Engineer: The target is NIPSNAP from Enterobacterales: MKTVEILQYILRKGTGAAFHAIMQDISVPLHQQHGIDVVSFGNSLHDPDCYYLMRAFDNPESMATVLDSFYASADWRNGPREEIIHSIETKQ

The starting nanobody, numbered sequentially along its chain: QVQLQESGGGLVQPGGSLRLSCAASGTTVSRNTMGWYRQAPGKERELVASIFKKGATLYAESVEGRFTISRDNVKNTLYLQMNSLKPEDTAMYYCRDLNANSWGQGTQVTVSS

The two are predicted to dock like this:
């Protein structure tokens, strides 16, 4: 049984295309290199500044451990983190 | 608006080197996440190297150790140093400003004997 996390971001106005470029070409590949299954991601069809991310994990305990390790990694912290966090206005 | 102009491509023998340049205007290379992409005939465009706002770099596995991305903030120019070139590196190479979502026109690199 897998644990699926579904995140919805409200991005700063006008940043959706740049956010997606970084997600698609940098952040998602980094997730995969760290063993994180990114099931789905992208801009809302209605609002390009509304963005979703769906990630799968083996269980809730594994999810916490893997995400903590990923977000602590140098590749994340020195790479896409700043741009990703700066673009997010609201996380739901 | 943002304009990116690549140069430095050409024909080179296997094992050779090339340095690509991407001159930027309407944007500041040192303040943005920048990338070099390539597209070989019949393939999708792929990111080969990126440099982030704080200067950290990431490379595709296929080019790591052979390619180096860098920038010159005075000239507002992005570079790709390509060493130990292989026939599979043959592609059109594109500069991209990921924040502005802007592309250059590309420069052809051909690695052939």
């Amino acid at each position: 049984m897998k644990t699926v996390e579904i995140l919805q971001y409200i991005l700063r106005k006008g940043t959706g295309a740049a956010f997606h470029a970084i997600m698609q070409d940098i952040s998602v590949p980094l997730h995969q290199q760290h063993g994180i299954d990114v099931v789905s991601f992208g801009n809302s069809l209605h609002d390009p500044d509304c963005y979703y991310l769906m990630r799968a994990f083996d269980n809730p305990e594994s999810m916490a451990t893997v995400l903590d390790s990923f977000y602590a990694s140098a590749d994340w912290r020195n790479g896409p983190r700043e741009e990703i966090i700066h673009s997010i206005e609201t996380k739901q | 608006q943002v304009q990116l102009q690549e140069s430095g491509g050409g024909l080179v023998q296997p094992g050779g080197s090339l340095r690509l340049s991407c001159a930027a205007s309407g944007t500041t290379v040192s303040r943005n996440t920048m990338g070099w992409y390539r597209q070989a005939p019949g393939k999708e465009r792929e990111l080969v190297a990126s440099i982030f706002k704080k200067g950290a770099t990431l490379y595709a596995e296929s080019v790591e150790g052979r390619f180096t991305i860098s920038r010159d903030n005075v000239k507002n120019t992005l570079y790709l140093q390509m060493n130990s070139l292989k026939p599979e590196d043959t592609a059109m190479y594109y500069c991209r400003d990921l924040n502005a979502n802007s592309w250059g026109q590309g420069t052809q690199v051909t690695v052939s004997s």

Analyst: Plausible as they may seem, all the structures and binding effects here are computed, not measured.

Engineer: Relative to the start, does F52W in the binder's CDR2 bind tighter or looser?

Analyst: Far looser, by prediction. F52 rests against the target's I26, G79 and P80, whereas tryptophan yields no reliable binding pose. Its larger ring may not fit.

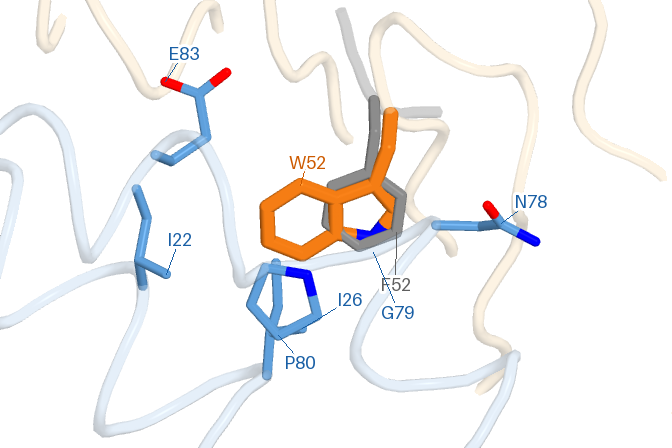
F52W near target I26, G79 and P80, with the old side chain gray, the new orange and target residues blue. Here and below, any dashes link polar atoms that lie close in one sampled model; some don't hold up in repeat predictions, and the text doesn't count them.

Engineer: Would F52L hurt the binder's grip?

Analyst: Yes, predicted binding weakens, and the pose is again uncertain. Leucine is still hydrophobic, so the flat shape of phenylalanine probably matters against the target's glycine and proline.

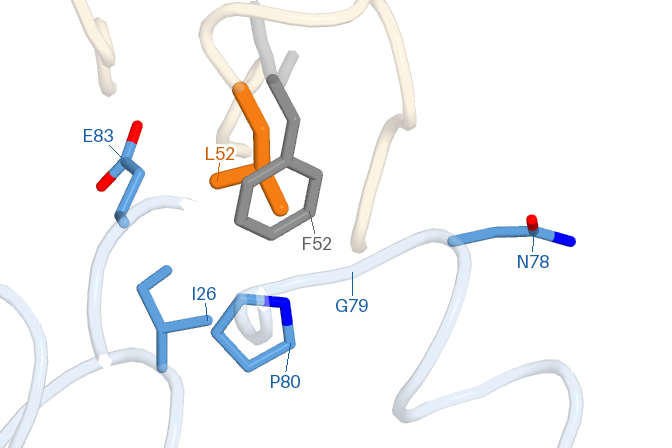
F52L near target I26, G79 and P80.

Engineer: A56N, also in CDR2, binds about as well as the start. True or false?

Analyst: False; it is predicted to bind better and becomes the current lead. Asparagine keeps alanine's contact with target N78 and adds hydrogen bonds to the backbone of N78 and G79, which may explain the gain. The binder's K53 also settles against target E83.

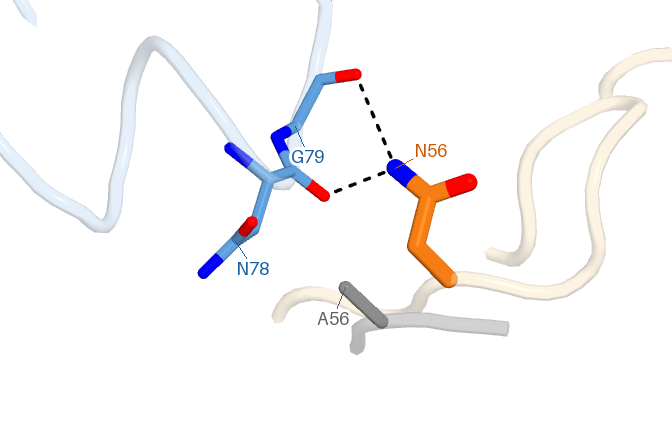
A56N near target N78 and G79.

Engineer: Which way does affinity move with T33N in CDR1?

Analyst: Sharply downward in the prediction. Threonine donates a hydrogen bond to target E83, while asparagine only grazes that residue and I22. Being polar is apparently not enough here.

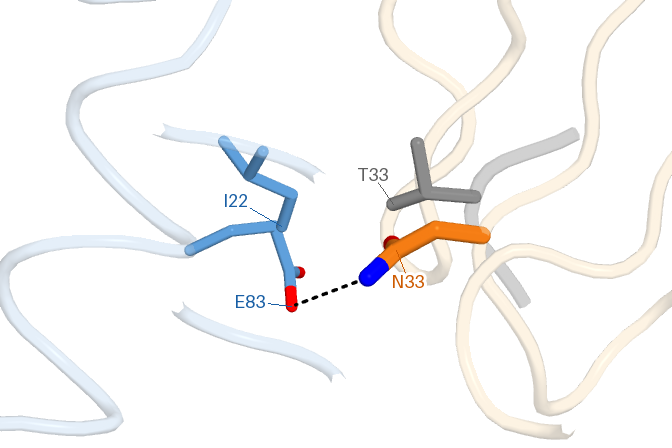
T33N near target I22 and E83.

Engineer: Will the target be held less tightly after F52S with N56T?

Analyst: Yes, much less tightly, according to the model, which cannot place this variant reliably. The ring at 52 and the amide that bonds to the target's backbone disappear together, so their effects can't be separated.

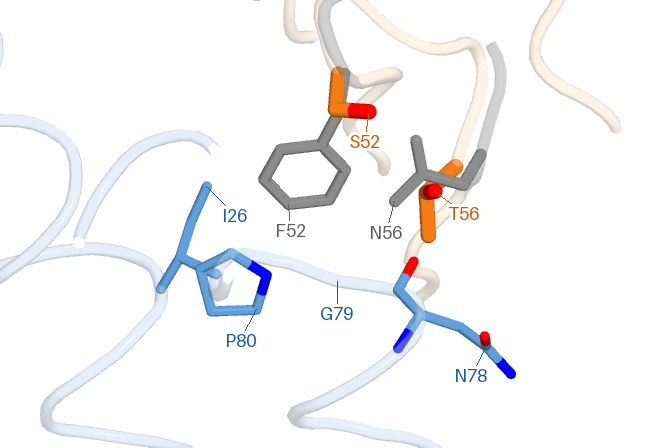
F52S and N56T, laid onto the earlier design's pose, near target I26, N78, G79 and P80.

Engineer: Does L58R in CDR2 bring stronger binding than the current lead?

Analyst: No, computed binding weakens. Leucine lies against target D75 and G79, and arginine trades those contacts for a hydrogen bond to Q33. In this design the exchange seems not to pay.

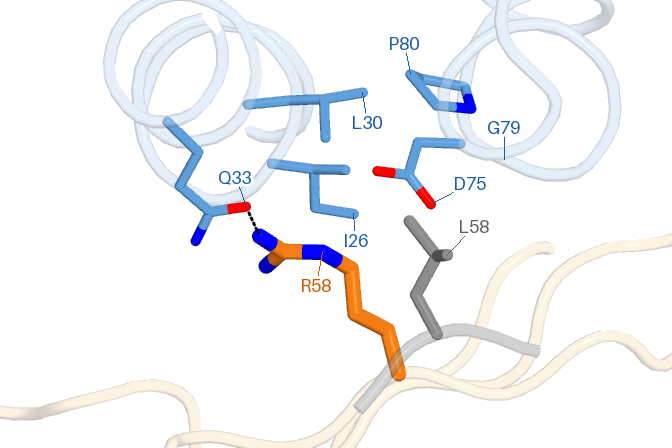
L58R near target Q33, D75 and G79.

Engineer: Is L98A, in CDR3, a tighter or a looser binder?

Analyst: Far looser, the prediction says. Leucine covers A21 and I22 on a target helix, but alanine merely brushes A18. That likely leaves a hydrophobic patch unfilled.

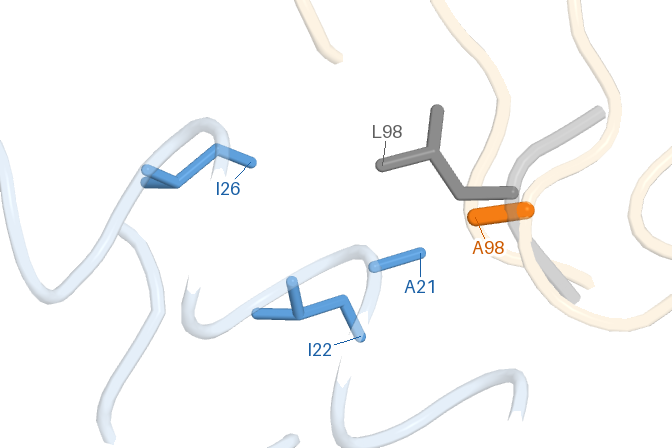
L98A near target A21, I22 and I26.

Engineer: Would R96V, in the same loop, hurt the grip?

Analyst: Yes, it is expected to weaken binding severely. Arginine forms a salt bridge with target D25, which short, uncharged valine cannot replace, and no dependable pose emerges.

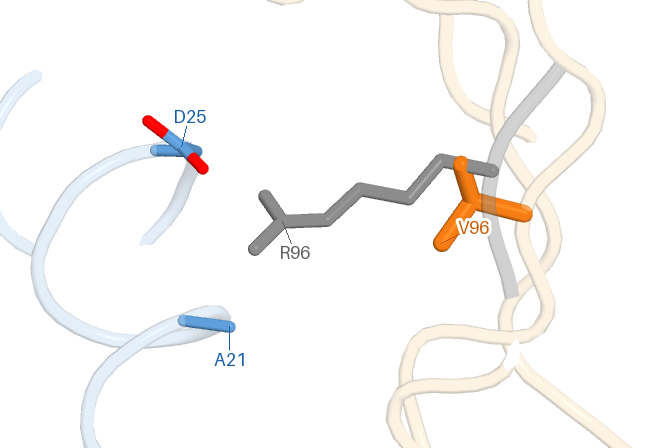
R96V near target A21 and D25.

Engineer: T33I and the current lead bind about equally. True or false?

Analyst: True, as modelled, so the lead stands. Isoleucine gives up the hydrogen bond to target E83 but nestles against I22 and E83. Elsewhere, binder N56 loses its backbone bond to target N78, and binder L98 loses touch with A21. Gains and losses seem to cancel.

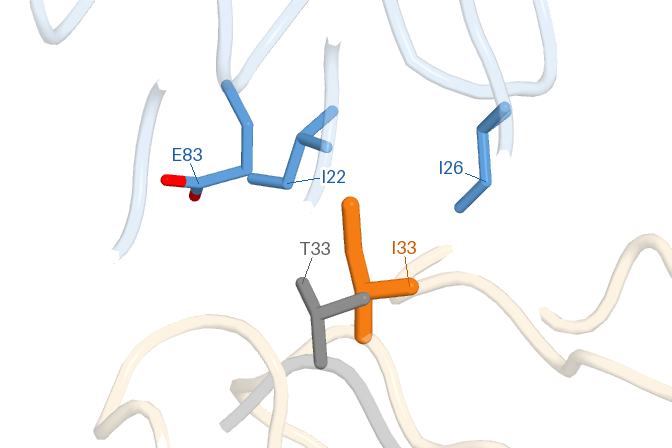
T33I near target I22, I26 and E83.

Engineer: Where does affinity go with F52I, L58Y and N99Q together?

Analyst: Far downward in the model, with no trustworthy pose. The mutations alter the ring at 52, the leucine beside target D75 and G79, and the CDR3 asparagine that bonds to target E83. Earlier rounds make 52 a suspect, but this one can't confirm it.

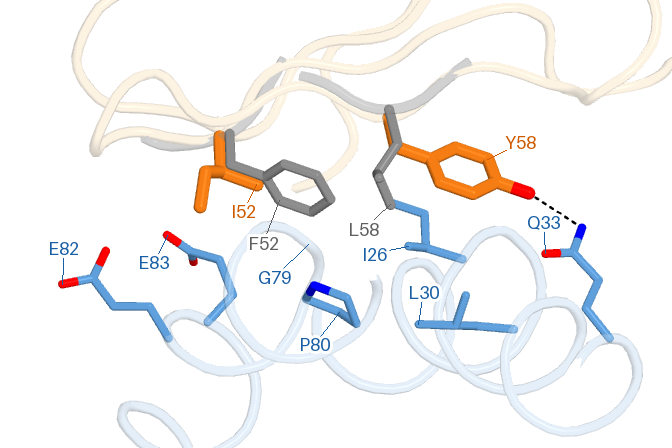
L58Y and F52I near target I26, L30, Q33, G79 and P80.

Engineer: Will F52L, K54I and R96S leave the target less tightly bound?

Analyst: Yes, far less, by prediction, and the pose is unresolved. Besides the ring, the binder gives up the charges behind two salt bridges, from CDR2's K54 to target E82 and from R96 to target D25. Any of these could contribute.

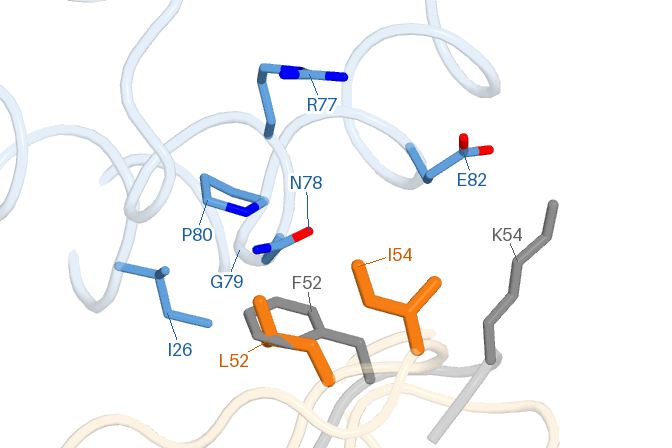
F52L and K54I near target I26, G79, P80 and E82.

Engineer: Does L98F give stronger binding than the current lead?

Analyst: Yes, stronger binding is predicted, and it takes over as lead. Phenylalanine keeps leucine's contacts with target A21 and I22 and also reaches I26. Together with the alanine result, that suggests this patch rewards more hydrophobic coverage.

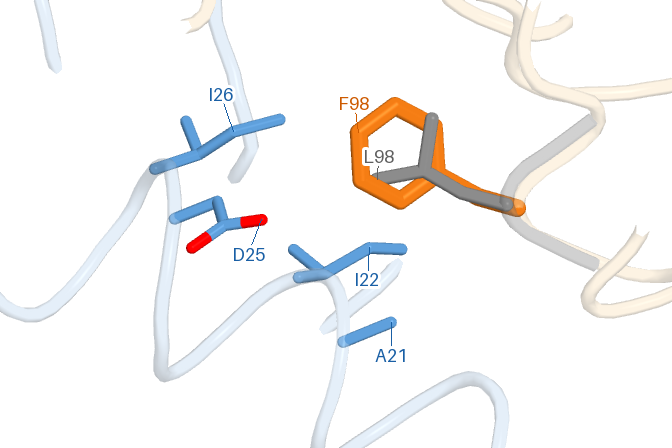
L98F near target A21, I22 and I26.

Engineer: On that background, is T33I with L58R tighter or looser?

Analyst: Tighter in the model, so both carry forward. I33 replaces the hydrogen bond to target E83 with packing against I22 and E83. R58 leaves leucine's contacts with target L30 and D75 and bonds to Q33. Elsewhere in the binder, K53 switches its salt bridge from target E83 to E82, N101 meets A18, and L47 loses I26.

Neither mutation helped alone before F98 was present. They may depend on each other or on that ring; the contacts don't settle it.

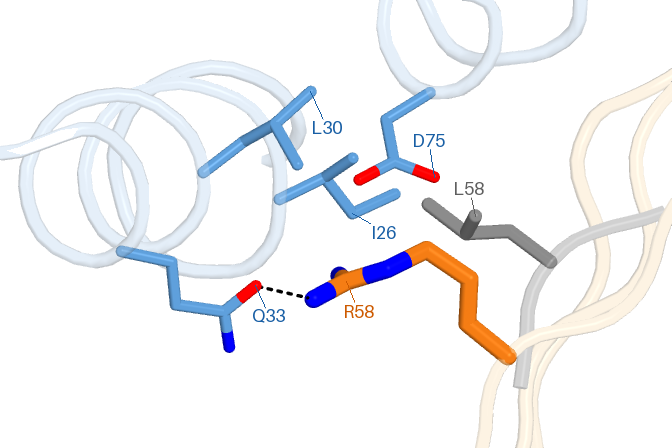
L58R near target L30, Q33 and D75.

Engineer: Would N56T plus N99S and N101I in CDR3 hurt the grip?

Analyst: Yes, predicted binding weakens. Position 56 still touches target N78, but 99 loses its hydrogen bond to E83 and only skims A18, while 101 shifts from A18 to A17. The binder's R96 also loses its salt bridge to D25. The missing polar links may be responsible, though no single mutation can be blamed.

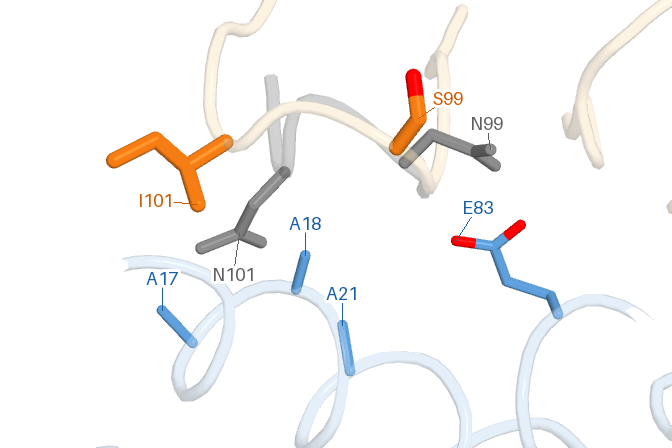
N101I and N99S near target A17, A18 and E83.

Engineer: I33V binds about as well as the current lead. True or false?

Analyst: False; it is predicted to bind worse. Valine, one carbon smaller, keeps target E83 but no longer reaches I22, probably a costly loss. The salt bridge from binder K53 also returns from E82 to E83.

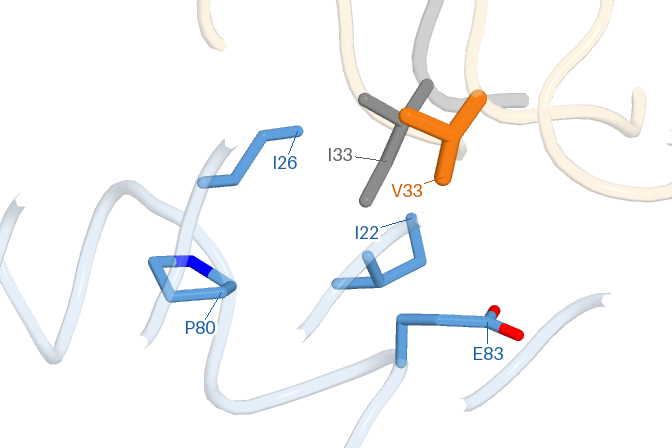
I33V near target I22 and E83.

Engineer: Which way does affinity move with R31K in CDR1, plus K53P and N56A in CDR2?

Analyst: Upward, as computed, making this the current lead. The contacts don't explain why. Position 31 hardly touches target E83 before or after, proline gives up the salt bridge to E82 and just grazes E83, and alanine touches N78 as asparagine did. Proline might stiffen the loop, but none of the three is isolated.

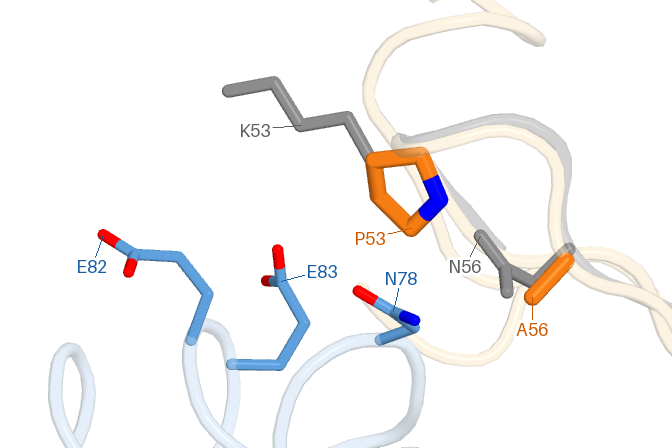
N56A and K53P near target N78, E82 and E83.

Engineer: Will the target be bound less tightly after I33L?

Analyst: Yes, less tightly in the prediction, so isoleucine stays. In the current lead it spans target I22, I26 and E83, while leucine keeps only the first two. They are the same size, so the branching pattern probably matters.

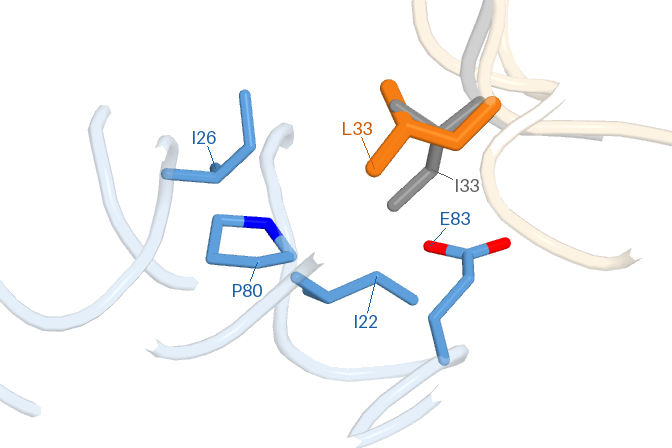
I33L near target I22, I26 and E83.

Engineer: Which design comes out best overall?

Analyst: The one carrying R31K, T33I, K53P, L58R and L98F, with 56 back at alanine. It is predicted to bind far better than the start, with a confidently modelled interface: QVQLQESGGGLVQPGGSLRLSCAASGTTVSKNIMGWYRQAPGKERELVASIFPKGATRYAESVEGRFTISRDNVKNTLYLQMNSLKPEDTAMYYCRDFNANSWGQGTQVTVSS

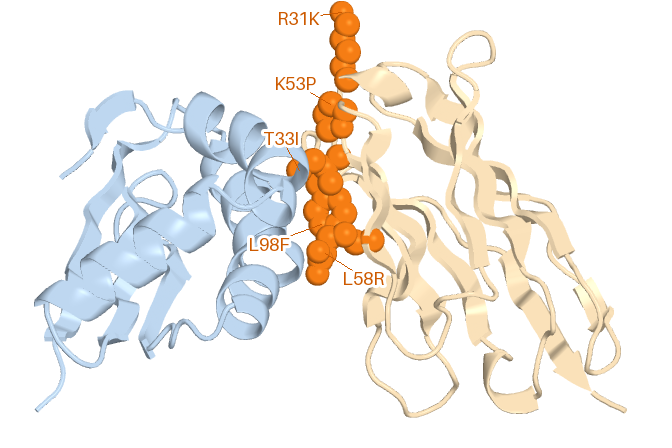
The final complex, with the target pale blue, the binder pale orange and side chains that differ from the start as orange spheres.

Engineer: So what does this target want from a binder?

Analyst: The predictions favor hydrophobic cover over its helical residues A21, I22 and I26. That means phenylalanine at binder position 98, isoleucine at 33 reaching across to target E83, and phenylalanine at 52 against target I26, G79 and P80.

Around that core, they favor arginine at 96 to pair with target D25, which the binder's framework Y37 also hydrogen-bonds and L47 touches. Arginine at 58 ends up bonding to target Q33 and forming a salt bridge with D75, but it features in a gain only alongside I33 and F98. Position 56 can meet target N78 with alanine or asparagine.

They argue against replacing F52, shrinking 98, removing the charge at 96, or putting asparagine, valine or leucine at 33.